# Fitting a minibinder to the side of a four-helix bundle

An exposed helical surface poses an awkward chemical problem. Its charged and polar side chains are already well served by water, so a binder has to offer them replacement partners while covering whatever nonpolar surface lies between. The target here, a bacterial four-helix bundle protein, presented such a surface to a 76-residue minibinder.

Target sequence: MKEDMKERTFQFATRIVKLCRVLDDTPGAARTLAKQLLRSGTSIGANVEEGQGSQSKADFVSKYSIACKEARETHYWLRLLVASELMTESRLSELIDESNQLIAILTTIIKKTKEGMK

Starting binder sequence: NGDSILGKTNVEGYTAEDIIAKFPYFMRYAKRKARRLKRDGYSEEDIRDILREFLENRFKNIKPEVIEKLVDYITQ

Co-folded model of the target and the binder:
């Protein structure tokens, strides 16, 4: 179990909150997508926190699987914002790359935890 | 650069050398992320597994042999 995931996902969530504050200044699609992005982007760390406090490997896998699902949804919203020209690629490239890295890390942790349950 | 915000970049038929040459900013980024994982206490085996997932999430139709060469390059 990797000790840094709480901090890394918390820092990611703070960057998502900052982005969503900027998007909320624009009525319509930008503000609406910001609400979806805020929920999914902050839920990653919330589920990591719950998983690290879990009492069983099965509960840990369940919580981390939810975190991974939220990271994939966040990755989608970030790409949609760029593709729809509501944000520039240069402004979001680091968040997009970080969300993709979080997916890779969570996927690997889940796989290795499941292998240890056999 | 070959980064696609619409999905994975198709690299069917590419060698590891082709990918390194064509996506130098991505490779530099991947190396930086690998160093962060090492600093954060991940084992070499875990780092390689994470990079395999990272590459598969980024590139479509990438062969396992190419993935291993890229992971070797990134972790040098």
């Amino acid at each position: 179990m990797k000790e840094d995931m709480k901090e890394r996902t918390f820092q990611f969530a703070t960057r998502i909150v900052k982005l969503c504050r900027v998007l909320d200044d624009t009525p319509g699609a930008a503000r609406t997508l910001a609400k979806q992005l805020l929920r999914s982007g902050t839920s990653i760390g919330a589920n990591v926190e719950e998983g690290q406090g879990s009492q069983s490997k099965a509960d840990f896998v369940s919580k981390y699987s939810i975190a991974c699902k939220e990271a994939r949804e966040t990755h989608y919203w970030l790409r949609l914002l760029v593709a729809s020209e509501l944000m520039t690629e240069s402004r979001l490239s680091e968040l997009i790359d970080e969300s993709n890295q979080l997916i890779a890390i969570l996927t690997t942790i889940i796989k290795k935890t499941k292998e240890g349950m056999k | 650069n070959g980064d696609s915000i619409l999905g994975k970049t198709n690299v069917e038929g590419y060698t590891a050398e082709d990918i390194i040459a064509k996506f130098p900013y991505f490779m530099r980024y991947a190396k930086r992320k690998a160093r962060r994982l090492k600093r954060d206490g991940y084992s070499e085996e875990d780092i390689r597994d994470i990079l395999r997932e990272f590459l598969e999430n980024r590139f479509k139709n990438i062969k396992p042999e190419v993935i291993e060469k890229l992971v070797d390059y990134i972790t040098q």

All structures and binding outcomes described here were predicted by a model, and none was measured experimentally.

In the starting model, binder helices 2 and 3 lay against the target, with L37 and I50 on a patch formed by the target's A104, I105 and T108. Acidic side chains on helix 3 paired with the target's K111 and K112, and a loop near the binder's N-terminus reached the target's R79 and V82. Each new design was made from, and compared with, the best so far, called the reference. Residues below belong to the binder unless assigned to the target.

## The helices facing target residues 97 to 111

The first design combined I5→V with E53→N and was predicted to impair binding severely. I5 had rested against the target's V82, A83 and E89, while E53 had lain across the target's A104 and T107 and formed a salt bridge with its K111. Both replacements were shorter, and asparagine also lacked the charge. The model could not place this binder reliably, so lost reach and charge remained only plausible explanations.

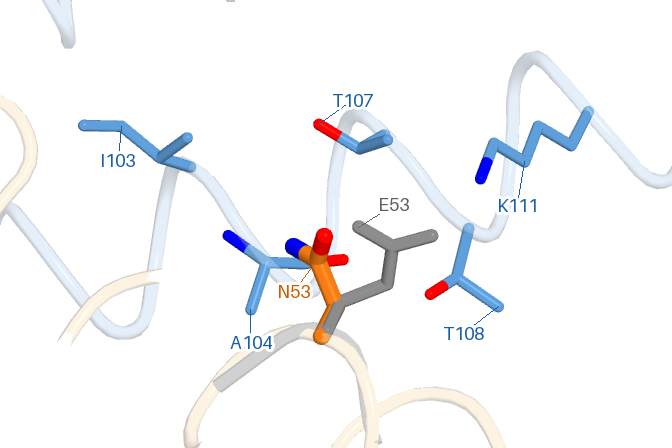
E53→N is overlaid on the reference pose near target A104, T107 and K111, with the old side chain gray, the new one orange and target residues blue. Here and below, any dashes link polar atoms that lie close in one sampled model; the text follows the consensus of the predictions, so the two can differ.

With K33→Y and E53→R, predicted affinity was far lower. K33 had formed a salt bridge with the target's E98, which tyrosine could not preserve, and arginine at 53 would have offered a like charge to the target's K111. No dependable complex emerged to show whether either effect was responsible.

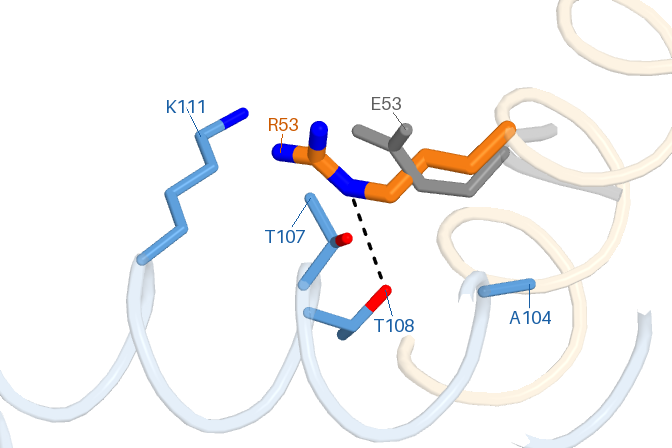
E53→R is shown with target A104, T107, T108 and K111.

Y29→K with D40→R gave a much poorer predicted binder. Y29 had hydrogen-bonded to the backbone of target D97 and E98, while D40 had sat near the like charge of target D4. Positive side chains might have seemed suited to these acidic neighbors, yet the binder's placement became uncertain, leaving no new contacts to explain the loss.

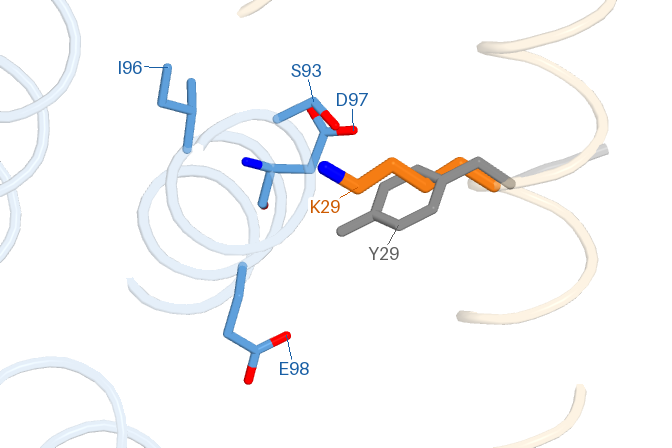
Y29→K is overlaid on the reference pose beside target S93, I96, D97 and E98.

The pair I5→D and K33→F produced a large predicted gain and became the reference. K33 had paired with target E98 but also lain close to the positive target R8. F33 instead covered the target's Q101, A104 and I105, and R36 picked up the salt bridge to target E98. D5 held no stable contact, giving up those of I5. Trading a repulsion for nonpolar burial at 33 was therefore the likelier benefit, although the mutations were not tested separately.

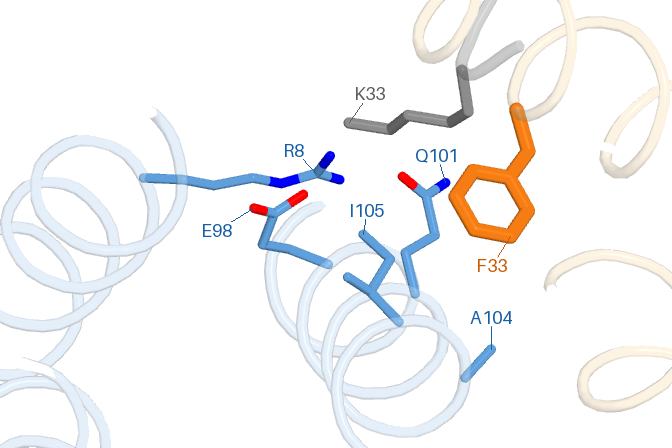
K33→F is shown among target R8, E98, Q101, A104 and I105.

## Around the target's I105 and N-terminus

L37→F and E45→N together brought a large predicted loss. L37 had packed against target I105, whereas E45 only grazed target K112 in this reference. The variant had no trustworthy binding geometry. A rigid ring may have fitted poorly in the leucine's space, though removing the charge at 45 could also have contributed.

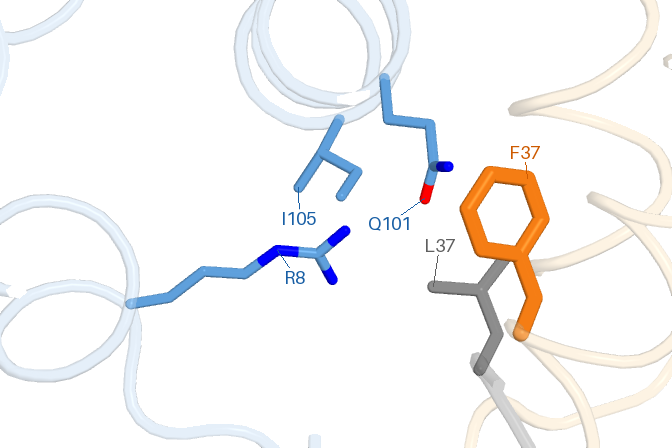
L37→F is shown beside target R8, Q101 and I105.

The design carrying Y29→F and F54→L was a poorer predicted binder. F29 still touched target D97 and added target Q101, but without a hydroxyl it lost the hydrogen bond to the target's backbone at D97. L54 met the target's N100 and A104 just as F54 had. The missing hydrogen bond, the smaller side chain at 54, or both could have accounted for the decline.

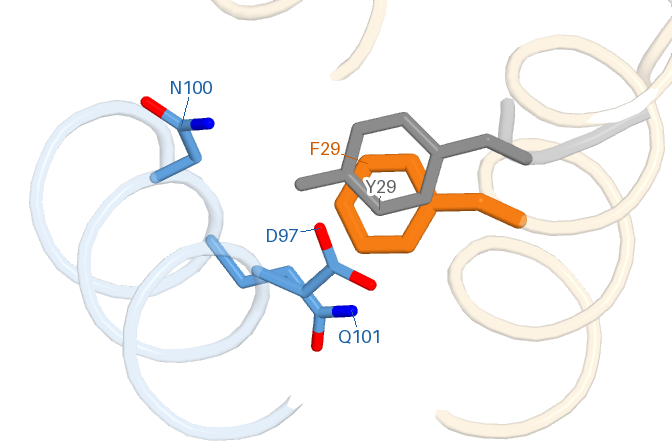
Y29→F is shown with target D97, N100 and Q101.

Y42→R with D46→S was predicted to impair binding greatly. Y42, in the loop between helices 2 and 3, had hydrogen-bonded to target D4, and D46 had formed a salt bridge with target K112. Serine could not supply that charge. Arginine could in principle have paired with target D4, but the model found no convincing arrangement of the complex.

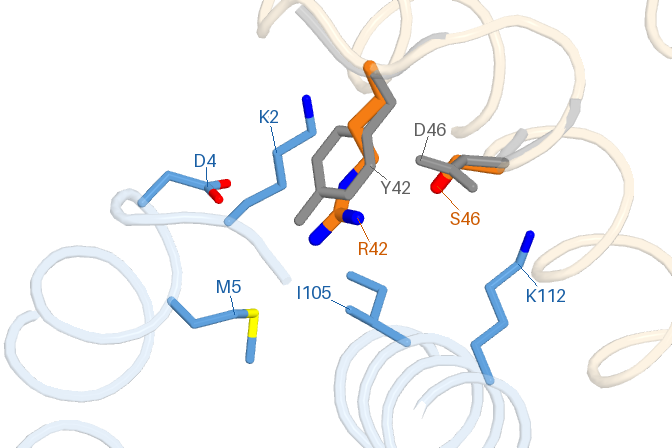
Y42→R and D46→S are overlaid on the reference pose near target D4, M5, I105 and K112.

After F33→R and E53→D, predicted affinity was much lower. Arginine replaced the ring on the target's nonpolar patch and returned a positive charge to the neighborhood of target R8. Aspartate kept the charge of E53 but had one methylene less with which to reach target K111. Both were reasonable suspects, but the binder's position was too uncertain to check either.

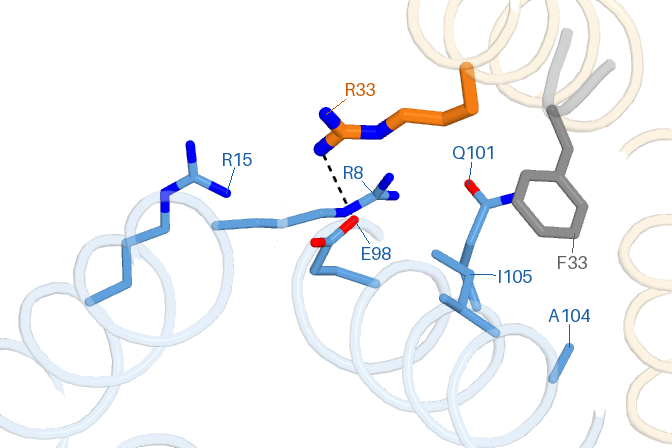
F33→R is shown among target R8, E98, Q101, A104 and I105.

Combining F33→I with D46→E caused a large predicted loss. I33 retained target Q101 but no longer reached target A104 or I105, suggesting that hydrophobicity without the ring's shape was insufficient. E46 touched target M1 in place of pairing with target K112. Each mutation preserved a chemical class while changing the contacts considerably.

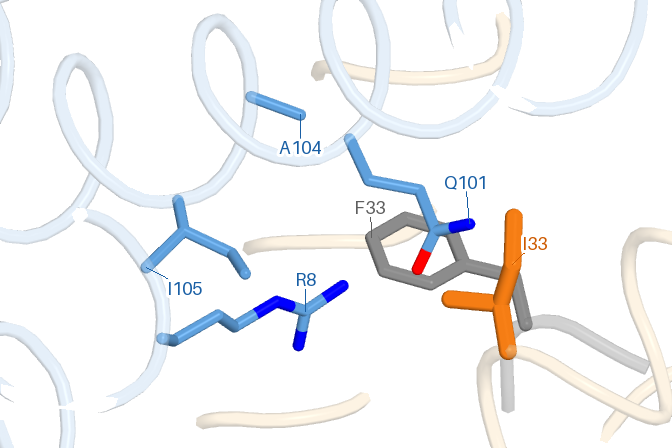
F33→I is shown with target R8, Q101, A104 and I105.

L37→M and Y42→M made a far poorer predicted binder. M37 did not maintain the leucine's contact with target I105, and M42 merely brushed target M1 where tyrosine had hydrogen-bonded to target D4. Flexible methionine apparently made a poor substitute for the branched shape, the hydroxyl-bearing ring, or both.

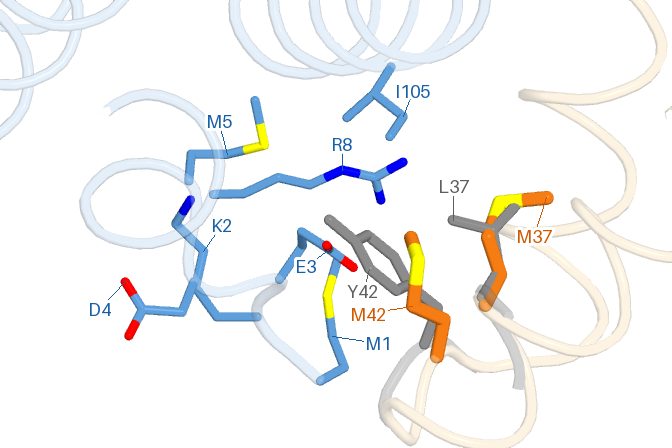
Y42→M and L37→M are shown near target M1, D4, R8 and I105.

## The charged flanks, from target D97 to K112

L6→V with Y29→R was predicted to improve binding, and both mutations were carried forward. R29 replaced the tyrosine's backbone hydrogen bond with a salt bridge to target D97. Where L6 had made no lasting contact, V6 formed a backbone hydrogen bond to target R79, and nearby S4 gained a hydrogen bond to target E89. Either charge pairing or a better-seated loop could have helped. The earlier loss with lysine at 29, albeit alongside D40→R, cautioned against crediting charge alone.

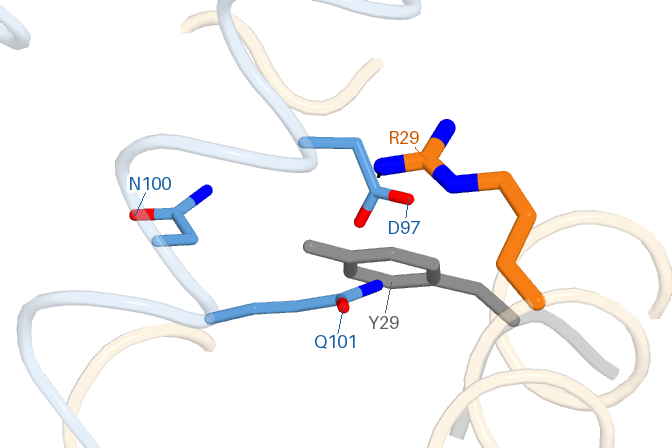
Y29→R is shown beside target D97, N100 and Q101.

Against this reference, Y42→Q and D46→E lowered predicted affinity. Q42 lay against target M1 but lost the tyrosine's packing and hydrogen bond with target D4. E46 again failed to hold target K112, suggesting that this salt bridge depended on side-chain length as well as charge.

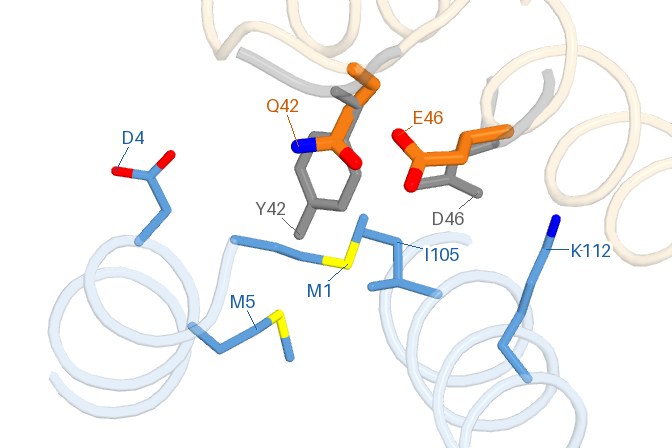
Y42→Q and D46→E are shown with target M1, D4, I105 and K112.

F33→Y paired with E53→K was predicted to impair binding sharply. The binder shifted, and Y33 met target D97 instead of target Q101 and I105. K53 still lay across target A104 and T107, but now faced target K111 with a like charge. That repulsion, and perhaps the cost of burying a hydroxyl at 33, may have driven the movement.

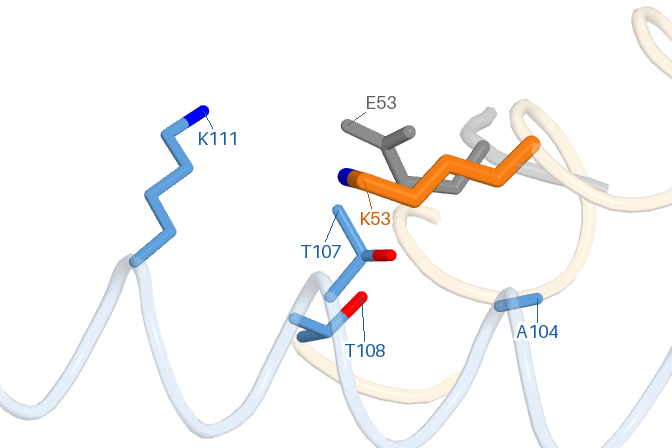
E53→K is shown with target A104, T107, T108 and K111.

A design with R29→H and L37→A had far lower predicted affinity. Histidine, shorter and mostly neutral, was unlikely to preserve the salt bridge to target D97, and alanine offered little reach toward target I105. These remained chemical inferences, since the model did not settle on a reliable complex.

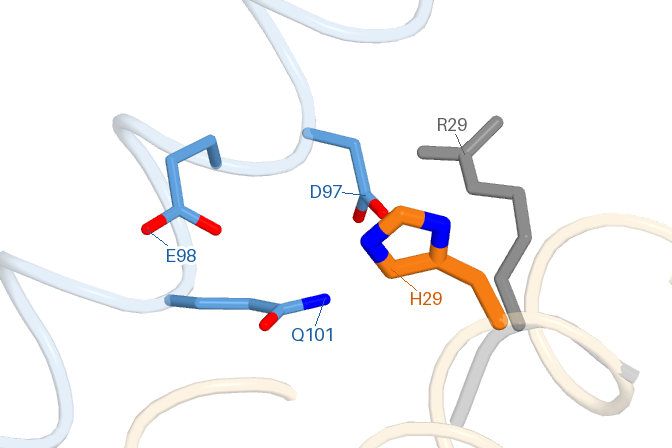
R29→H is overlaid on the reference pose near target D97, E98 and Q101.

E45→D and I50→H led to a large predicted loss. D45 dropped the salt bridge to target K112. I50 had covered target A104, I105 and T108; histidine gained a hydrogen bond to the threonine but left the alanine, and L37 lost contact with target I105. New polar contacts, including a salt bridge from R29 to target E94, apparently did not compensate for the disturbed packing.

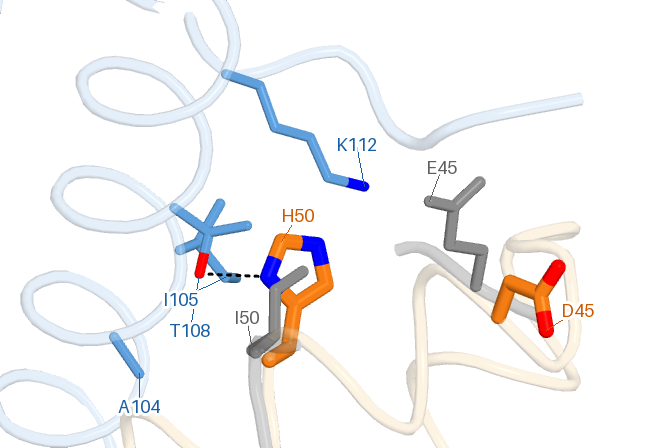
I50→H and E45→D are shown beside target A104, I105, T108 and K112.

## The polar surface around target N100

D5→Q together with F54→Y gave a better predicted binder, which became the reference. By this stage D5 had hydrogen-bonded to target N100, but close to the negative target D97. Neutral Q5 packed against target I96, hydrogen-bonded to the backbone of target S93 and D97, and used its own backbone to bond to target E89. Y54 kept the ring contacts with target N100 and Q101, left target A104 and added a hydrogen bond to target D97. Meanwhile, R29 exchanged its salt bridge to that aspartate for a hydrogen bond to target S93. Relieved repulsion and the new hydrogen bonds may both have contributed.

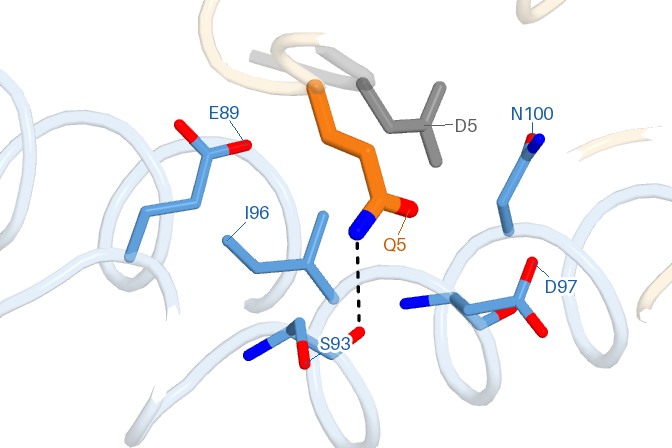
D5→Q is shown among target E89, S93, I96, D97 and N100.

E45→D with N57→Q left predicted affinity essentially unchanged, and the reference was kept. D45 again lost target K112, while Q57 traded a hydrogen bond to target N100 for contact with target I103. Unless opposing effects canceled, neither original contact mattered greatly. This also pointed to I50→H as the likelier cause of the earlier loss involving E45→D.

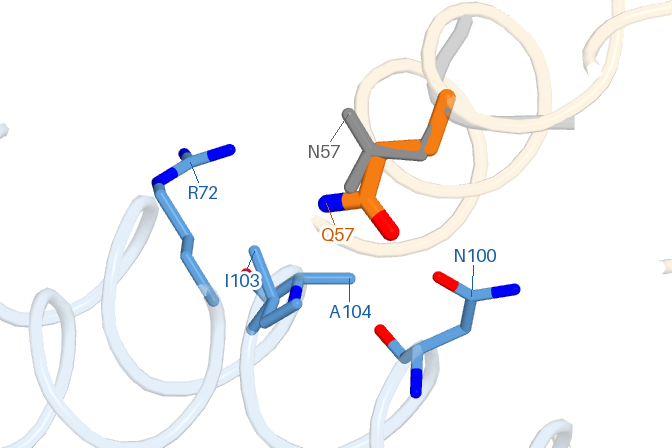
N57→Q is shown with target R72, N100, I103 and A104.

## The interface as a whole

The best design carried I5→Q (by way of aspartate), L6→V, Y29→R, K33→F and F54→Y. It was a far better predicted binder than the starting design, and its interface was modeled with confidence.

Final binder sequence: NGDSQVGKTNVEGYTAEDIIAKFPYFMRRAKRFARRLKRDGYSEEDIRDILREYLENRFKNIKPEVIEKLVDYITQ

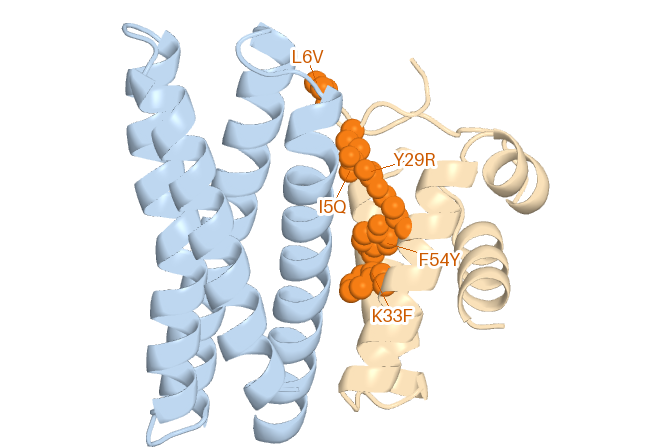
The final complex is shown with the target pale blue, the binder pale orange and side chains that differ from the start as orange spheres.

Because mutations came in pairs, the preferences at individual positions remained inferences. At the center, the predictions favored closely fitted nonpolar side chains around the target's I105: phenylalanine at 33, leucine at 37 and isoleucine at 50. Toward the target's acidic stretch from E89 to D97, they favored hydrogen-bond donors, namely glutamine at 5, arginine at 29 and tyrosine at 54, with the backbone of V6 holding target R79. Elsewhere they favored glutamate at 53 for target K111, aspartate at 46 for target K112 and tyrosine at 42 for target D4, while positions 45 and 57 appeared more tolerant.

The predictions disfavored polar or reshaped side chains in the nonpolar center, like charges at 5, 33 or 53 facing the target's D97, R8 or K111 respectively, and changes of length at 46 or 53, even when the charge was preserved.